User: The target is a DUF6088 family protein, with this sequence: MGTVGKSLERLAAAGKIRRVMRGVYDRPRYSELLQEYEAPSPVGIAEALARNYHWTIVPSGQIVLNQLGLSTQVPAAWTFVSDGPYKSYQMGGITLRFKHSTNKNISGMSLKSAMVIRALKELGQDEVQEDVIAKLRSQLTHDEKQRLYCESQRATAWMRPVIKKICEE

The starting minibinder is: QNRPSFESFRFALQMLARNGDAEEKLRQIEELERRFERAFRGSRTKSFRELRRLFRRRKRRLRRLIRR

Predicted structure:
Amino acid sequence: MGTVGKSLERLAAAGKIRRVMRGVYDRPRYSELLQEYEAPSPVGIAEALARNYHWTIVPSGQIVLNQLGLSTQVPAAWTFVSDGPYKSYQMGGITLRFKHSTNKNISGMSLKSAMVIRALKELGQDEVQEDVIAKLRSQLTHDEKQRLYCESQRATAWMRPVIKKICEE
Amino acid sequence: QNRPSFESFRFALQMLARNGDAEEKLRQIEELERRFERAFRGSRTKSFRELRRLFRRRKRRLRRLIRR
């Protein structure tokens, strides 16, 4: 008997959560700016899938740059690095892609730390200047900076001094 | 897929609204709007008009917050 499944169905019927696909649910986020509940986001759907299948995921490519305020470019496909299998999903004009990684860059790391490291990798050393460092510094709380500093010891050599600067003050 | 869909622009707009202070959000939304209009230049569709209205509403909201 699917007791958990019946509870999720009741919550969805009551509007407390929403079904994004069979067995995968999302909790609507309220937008203070718009004064309304938001439609499912690609990142929210990816997080729901990851919870359901017990994957660890990190946004990749243009997604991470957009989420960290480093780019306004809009991705044609929403790509995530995952310790799960390669998978692709189509949802209402949105393409979600999960790229398998052997987990050396995502294991044991908080989501925010993994996103910062992925953003640095996406930009490349030459593009990471003081303006990028300042923007990333402004995006992190004190606790997130402490975690990033501790969790980035295995980051690529050029990234470590950059991350130290991001984590300052 | 070489061009982002209307839905991708709408989601990008939602994500920008979650980040930064109001002045930074406004700058980012204005740049996103330029990309949107460039991507769909000449469109007369209902989807285009609706998303344009959404951009305008968010800009007005942010401008009010900045003036406070």

Reply: Every structure here is predicted, and each binding outcome is computed from those models rather than measured.

User: What do the binder mutations p.Gln1Met, in the N-terminal loop, and p.Arg18His, in helix 1, do?

Reply: Predicted affinity is about the same. Neither the starting design nor this variant is placed reliably on the target, so there are no contacts to interpret. The starting design remains the baseline.

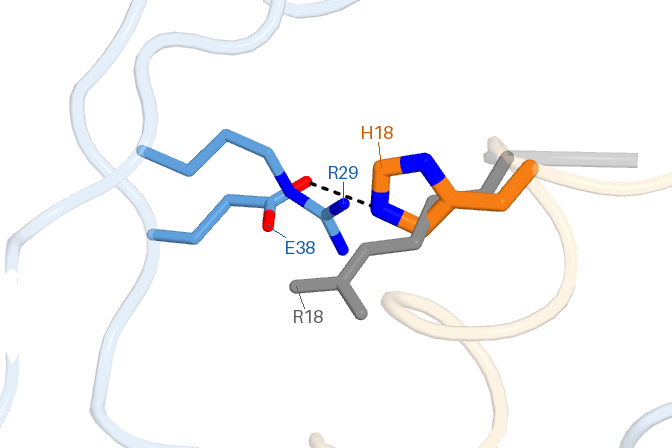
The p.Arg18His site with target Arg29 and Glu38, showing the old side chain in gray, the new one in orange and target residues in blue. These views use one predicted model apiece and draw its polar contacts as dashes; only those that persist from model to model count as bonds in the text.

User: What about p.Glu7Ala with p.Gln14Leu, both in helix 1?

Reply: Predicted binding is essentially unchanged. Trading these polar side chains for nonpolar ones still leaves the binding mode uncertain, and neither mutation is kept.

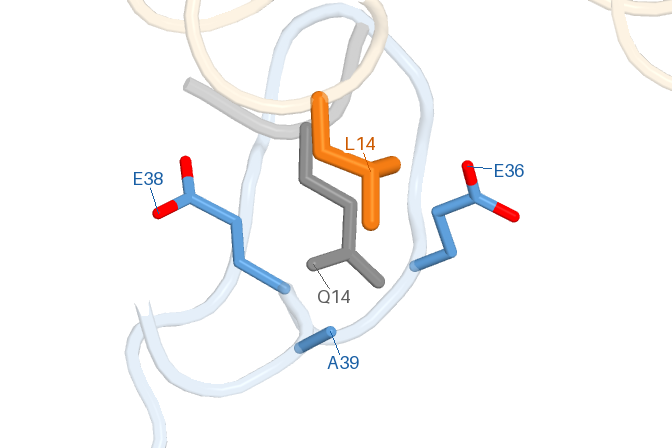
The p.Gln14Leu site with target Glu36, Glu38 and Ala39.

User: And p.Ala17Leu, also in helix 1?

Reply: Predicted affinity increases. The binder now takes a defined position, with its Leu17 against Leu33 in a target loop. The longer side chain probably reaches a surface that alanine's methyl group cannot. This variant becomes the baseline.

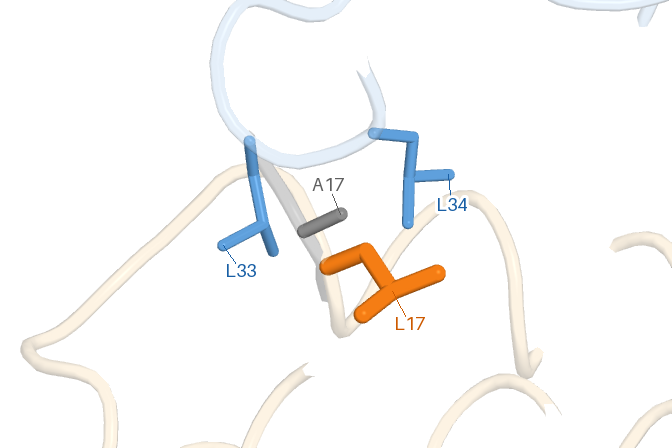
The p.Ala17Leu site with target Leu33 and Leu34.

User: How do p.Asn2His, in the N-terminal loop, and p.Phe9Tyr, in helix 1, fare?

Reply: Predicted affinity holds level. Binder position 2 only grazes target Ala76 with either side chain, and either ring at position 9 rests on target Val74. The added hydroxyl finds no evident partner, and the baseline stays.

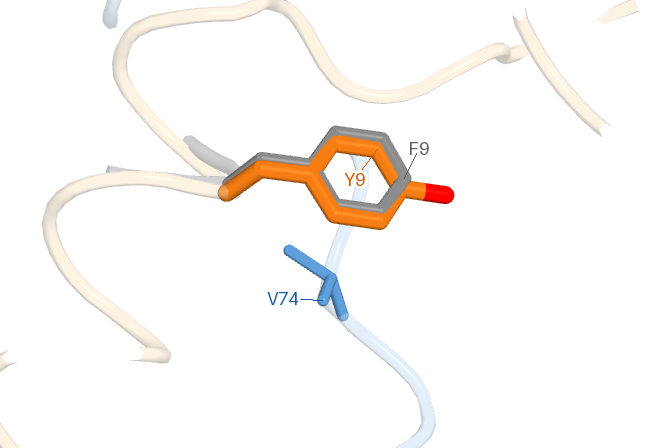
The p.Phe9Tyr site with target Val74.

User: What happens with p.Ala12Val in helix 1 and p.Glu31Asp in helix 2?

Reply: There is a large predicted gain. Binder Ala12 touches only target Val74, whereas Val12 also reaches Asn66 and Trp78, suggesting that the branched side chain fills the space more fully. Binder Asp31 keeps glutamate's packing and hydrogen bond with target Thr72, and binder Arg35 gains a hydrogen bond to that threonine's backbone. This variant alone cannot divide the credit, and both mutations join the baseline.

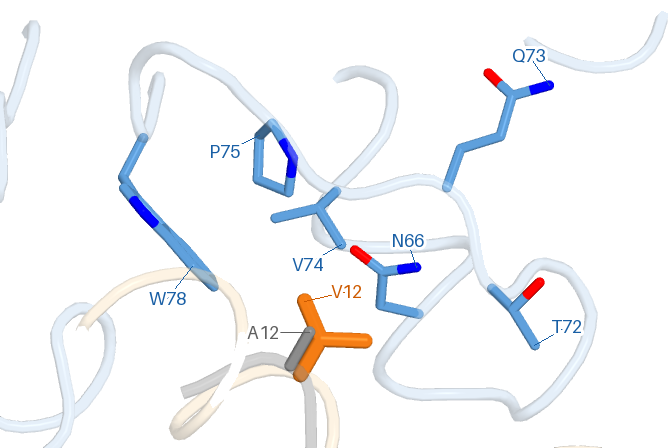
The p.Ala12Val site with target residues including Asn66, Val74 and Trp78.

User: What about p.Phe11Gln in helix 1 with p.Arg58Ala in helix 3?

Reply: Predicted binding is stronger, and both are carried forward. Binder Phe11 lies against target Pro40, Ser41, Pro42, Trp78 and Ile94. Gln11 keeps the contacts with Pro42, Trp78 and Ile94 and hydrogen-bonds to the Pro40 backbone, which phenylalanine's ring cannot do. Binder Ala58 gives up arginine's packing with target Leu34 and its salt bridge to Glu36.

Meanwhile, binder Arg10 pairs with target Glu36, bonds to the Tyr37 backbone and touches Ala39, while binder Lys25, Arg61 and Leu65 lose interactions with target Leu33. The new polar contacts may outweigh the losses, but neither mutation is isolated.

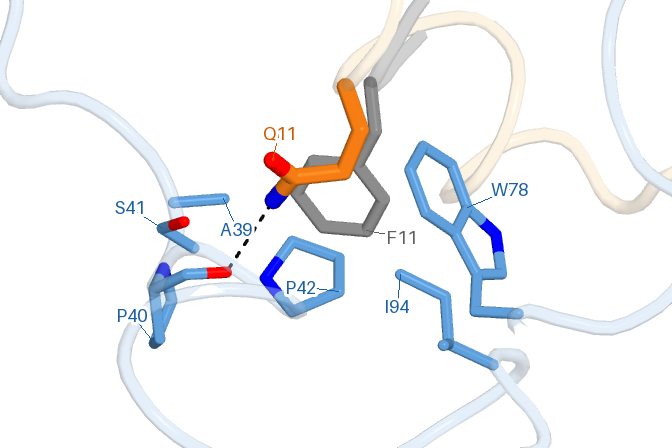
The p.Phe11Gln site with target residues including Pro40, Pro42, Trp78 and Ile94.

User: What does p.Gln14Tyr do in helix 1?

Reply: It leaves predicted affinity about the same. Tyrosine preserves glutamine's contact with target Glu38 and its hydrogen bond to the Ala39 backbone, and adds packing against Leu34 and Ala39. However, binder Arg10 lets go of target Tyr37 and Ala39, so gains and losses may cancel. The baseline keeps Gln14.

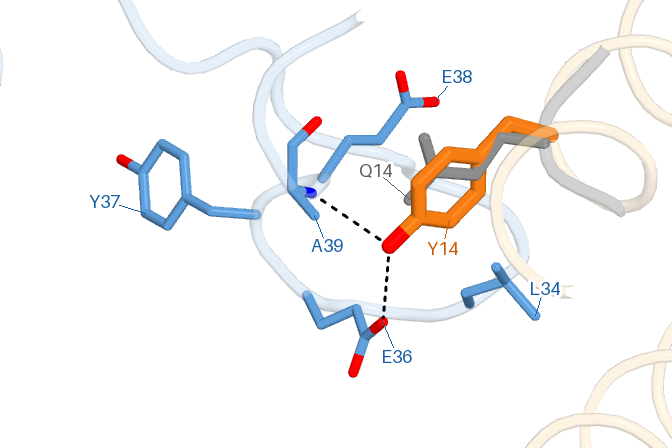
The p.Gln14Tyr site with target residues including Leu34, Glu38 and Ala39.

User: And p.Ala58Val in helix 3?

Reply: No real change in binding is predicted. Valine settles against target Leu34, which alanine only brushes, but binder Leu54 loses contact with target Glu36, and binder Asn19 with target Leu68. The extra bulk brings no apparent net benefit, so Ala58 stays.

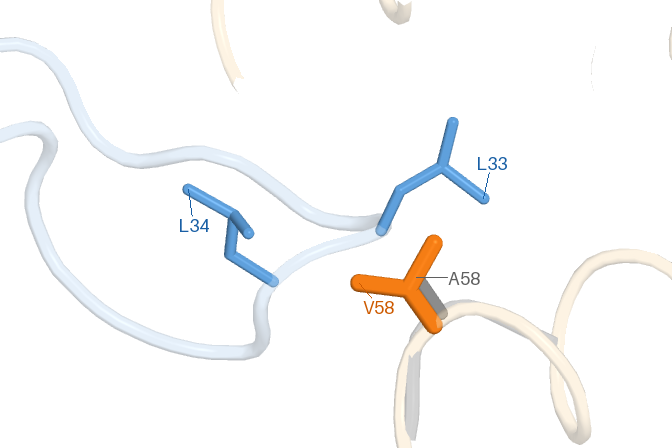
The p.Ala58Val site with target Leu33 and Leu34.

User: How about p.Leu16Phe in helix 1 with p.Arg57Lys in helix 3?

Reply: Predicted affinity decreases. Binder Phe16 keeps leucine's contact with target Thr72 and adds Asn66. Binder Lys57 holds target Leu34 as arginine does, but loses the Gln35 contact and the Glu36 salt bridge. Binder Pro4, Ser5 and Leu13 also lose packing. The bulky ring may shift helix 1, or the lost salt bridge may matter; this pair cannot separate the two. Neither mutation is kept.

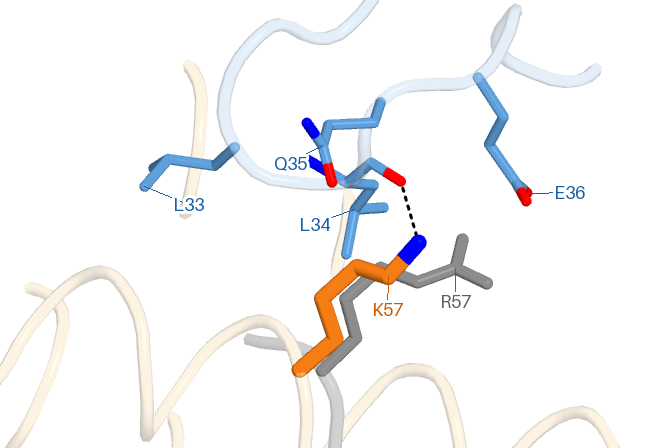
The p.Arg57Lys site with target Leu33, Leu34, Gln35 and Glu36.

User: What comes of p.Leu16Val in helix 1 and p.Asn19His in the following loop?

Reply: Predicted binding is comparable to the baseline, which stays. The shorter Val16 hardly reaches target Thr72, though binder Val12 now touches it, perhaps compensating. Binder His19 retains asparagine's hydrogen bond to the target Gln67 backbone, loses the Leu68 contact, and rests against Gln139 instead of hydrogen-bonding to it.

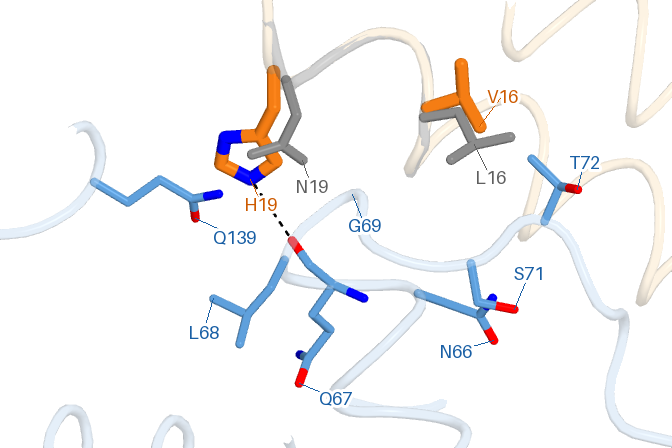
The p.Asn19His and p.Leu16Val sites with target residues including Gln67, Leu68, Thr72 and Gln139.

User: What about p.Gln14Asn in helix 1 with p.Leu62Trp in helix 3?

Reply: The predicted loss is large. Binder Asn14, a methylene shorter than glutamine, still touches target Glu38 but loses the hydrogen bond to the Ala39 backbone. Binder Trp62 only skims target Leu33, where leucine packs. Binder Arg10 and Leu13 also lose contacts with this target loop. Too little reach at 14, too much bulk at 62, or both could be responsible. The baseline is retained.

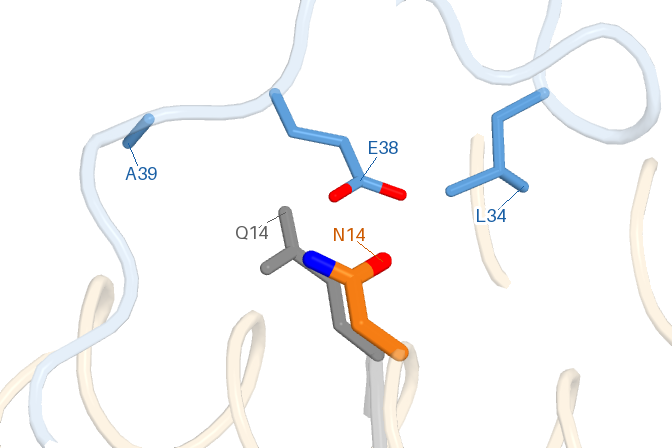
The p.Gln14Asn site with target Leu34, Glu38 and Ala39.

User: What is the effect of p.Gln28Arg in helix 2?

Reply: Predicted affinity hardly moves. Like glutamine, arginine touches target Gly69 and hydrogen-bonds to its backbone. It also puts a positive charge near target Lys135, whose salt bridge to binder Glu24 disappears, apparently at little cost. Gln28 stays.

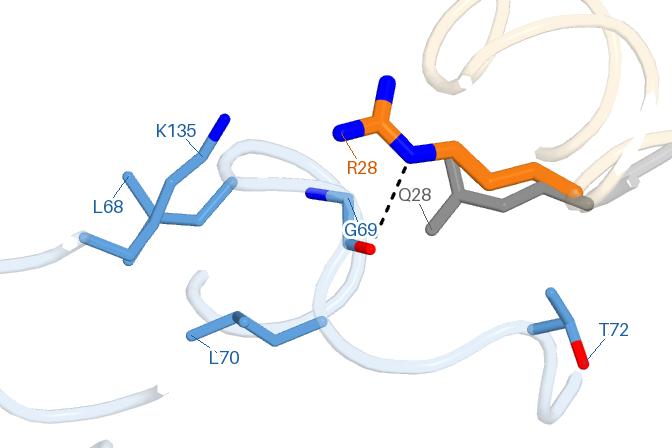
The p.Gln28Arg site with target residues including Gly69 and Lys135.

User: And p.Glu24Trp in the same helix?

Reply: The prediction shows neither gain nor loss. Tryptophan replaces the salt bridge to target Lys135 with packing against that lysine and a hydrogen bond to the target Gly69 backbone. The exchange seems even, and the baseline keeps Glu24.

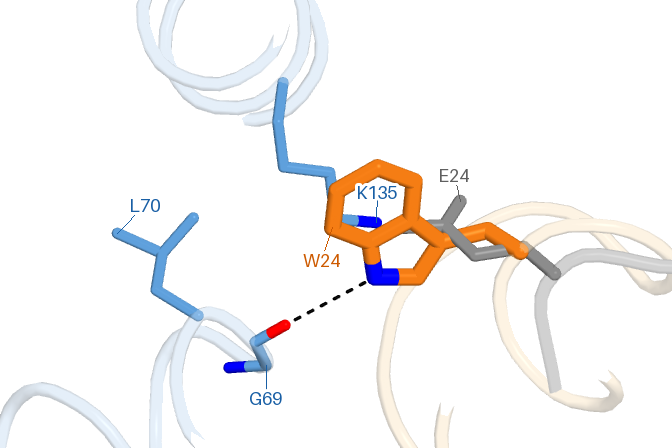
The p.Glu24Trp site with target Gly69, Leu70 and Lys135.

User: How does p.Leu17Glu in helix 1 fare?

Reply: Predicted binding stays about as strong. Binder Leu17 sits against target Leu33 and Leu34. Glutamate loses Leu34 but still packs against Leu33, and hydrogen-bonds to target Ser31 and the backbone of Glu32 and Leu33, perhaps offsetting repulsion from nearby target Glu38. Reaching this loop may therefore matter more than being hydrophobic. Leu17 is retained.

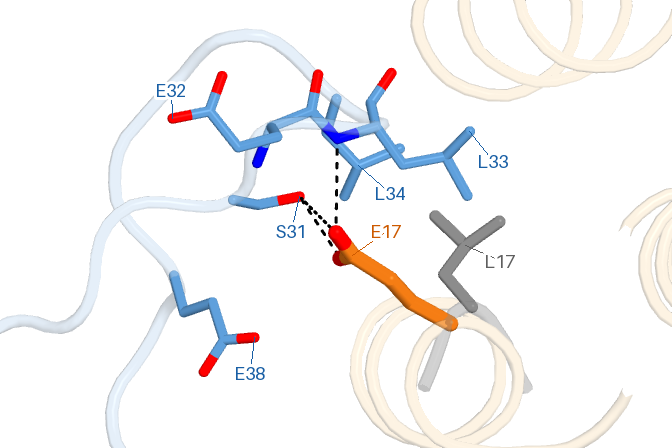
The p.Leu17Glu site with target Ser31, Glu32, Leu33, Leu34 and Glu38.

User: What about p.Asp31Glu in helix 2 with p.Arg61Lys in helix 3?

Reply: Predicted affinity is similar, and the baseline stays. Either acid at binder position 31 hydrogen-bonds to target Thr72, and either basic residue at 61 touches target Leu33 and Gln35. Since restoring Glu31 has no evident cost here, Val12 probably accounts for the earlier large predicted gain.

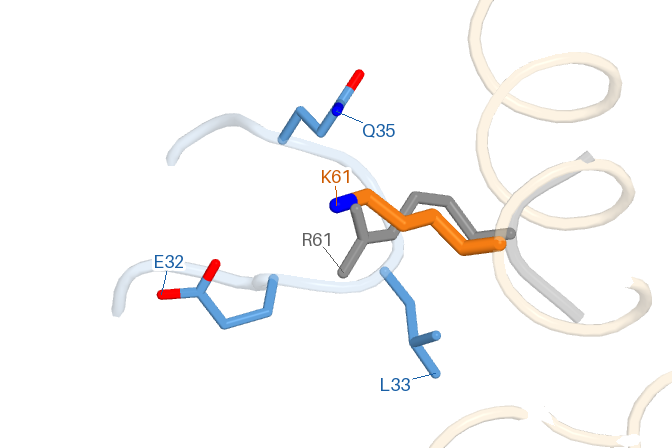
The p.Arg61Lys site with target Glu32, Leu33 and Gln35.

User: What happens with p.Pro4Lys in the N-terminal loop and p.Arg35Tyr in helix 2?

Reply: Predicted binding is far weaker, and the binder can no longer be placed with confidence. In the baseline, binder Pro4 lies against target Val74, Pro75 and Ala76, while binder Arg35 hydrogen-bonds to the side chain and backbone of target Thr72 and touches Gln73. Lysine lacks proline's rigid ring, and tyrosine lacks arginine's spread of hydrogen-bond donors, so either could loosen the hold on this loop. Both are dropped.

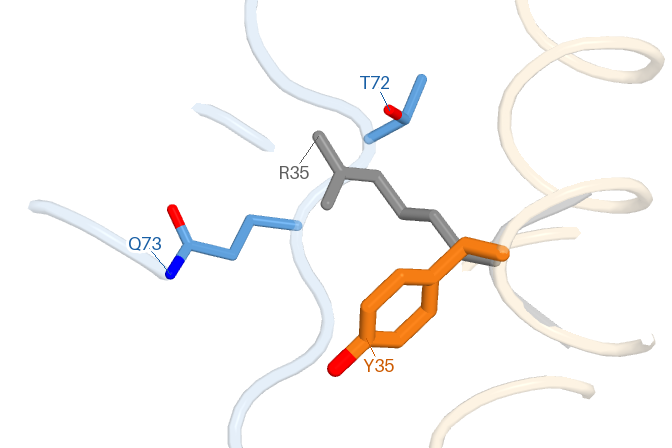
The p.Arg35Tyr site with target Thr72 and Gln73, with the variant laid onto the baseline's pose.

User: And p.Arg10His in helix 1 with p.Asn19Leu in the loop after it?

Reply: There is little difference in predicted affinity. Binder His10 hydrogen-bonds to target Glu36 in place of arginine's salt bridge and loses Tyr37 and Ala39. Binder Leu19 still touches target Leu68 but forfeits the hydrogen bonds to Gln67 and Gln139. Binder Arg57 also loses its salt bridge. The contacts do not explain why this costs so little, and the baseline stays.

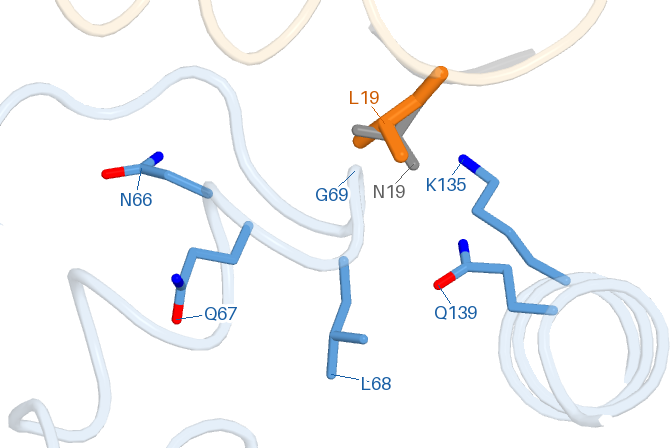
The p.Asn19Leu site with target residues including Gln67, Leu68 and Gln139.

User: What does p.Gln14Tyr in helix 1 do alongside p.Arg53Asn in helix 3?

Reply: Predicted binding remains level, so neither is kept. Binder Tyr14 again adds packing and keeps the bond to the target Ala39 backbone, now also hydrogen-bonding to Glu36, while binder Arg10 again loses target Tyr37 and Ala39. Binder position 53 makes no consistent contact with either side chain.

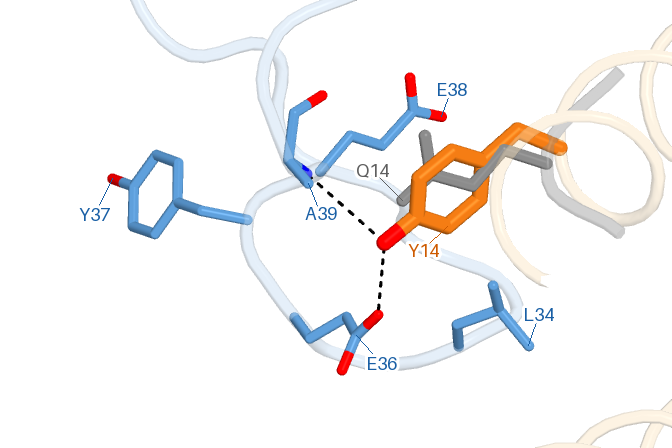
The p.Gln14Tyr site with target Leu34, Glu36, Tyr37, Glu38 and Ala39.

User: How about p.Gln28Leu in helix 2 with p.Arg57Lys in helix 3?

Reply: Predicted affinity is essentially unchanged, and the baseline stays. Binder Leu28 loses glutamine's hydrogen bond to target Gly69 but still touches it and adds Thr72. Binder Lys57 again loses target Gln35 and the Glu36 salt bridge. That makes Phe16 the likelier cause of the earlier predicted loss with Lys57, unless Leu28 compensates here.

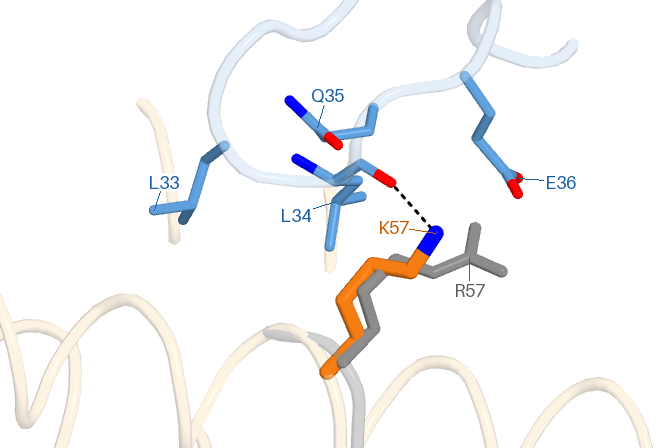
The p.Arg57Lys site with target residues Leu33 through Glu36.

User: Which design is best overall?

Reply: The baseline carrying p.Phe11Gln, p.Ala12Val, p.Ala17Leu, p.Glu31Asp and p.Arg58Ala has a confidently modelled interface and far stronger predicted binding than the start.

Its sequence is: QNRPSFESFRQVLQMLLRNGDAEEKLRQIEDLERRFERAFRGSRTKSFRELRRLFRRAKRRLRRLIRR

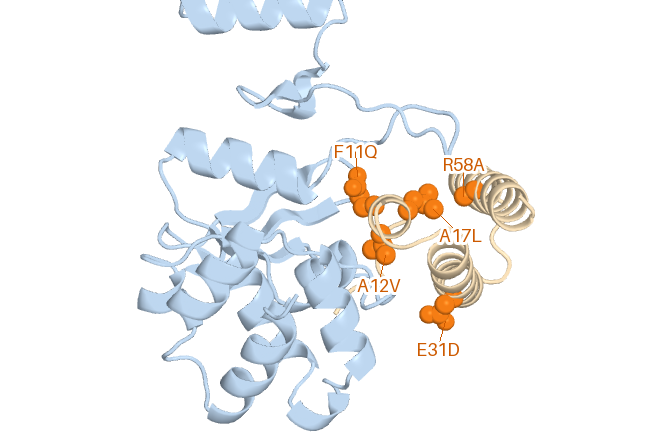
The whole final complex, with the target in pale blue, the binder in pale orange and side chains that differ from the start as orange spheres.

User: What does this target want from a binder?

Reply: The predictions favor close packing against the target's loops, combined with hydrogen bonds to their backbone. Binder helix 1 carries much of this. Favored there are a compact branched residue at 12 against target Asn66, Val74 and Trp78, and a side chain at 17 long enough to reach target Leu33, whether leucine or glutamate. Glutamine at 11, introduced with Ala58, bonds to the target Pro40 backbone, and glutamine or tyrosine at 14 reaches that of Ala39.

Around that helix, binder Pro4, Arg35 and an acid at 31 hold the target loop from Thr72 to Ala76, while binder Leu54, Arg57, Arg61 and Leu62 cover target Leu33 to Glu36. Binder positions 10, 19, 24 and 28 tolerate quite different chemistry, and individual salt bridges appear dispensable.

The predictions argue against Lys4 with Tyr35, Asn14 with Trp62 and, less severely, Phe16 with Lys57, though each is judged as a pair. They also show no reward for bulk alone, since larger side chains at binder positions 14, 24 and 58 add contacts without raising predicted affinity.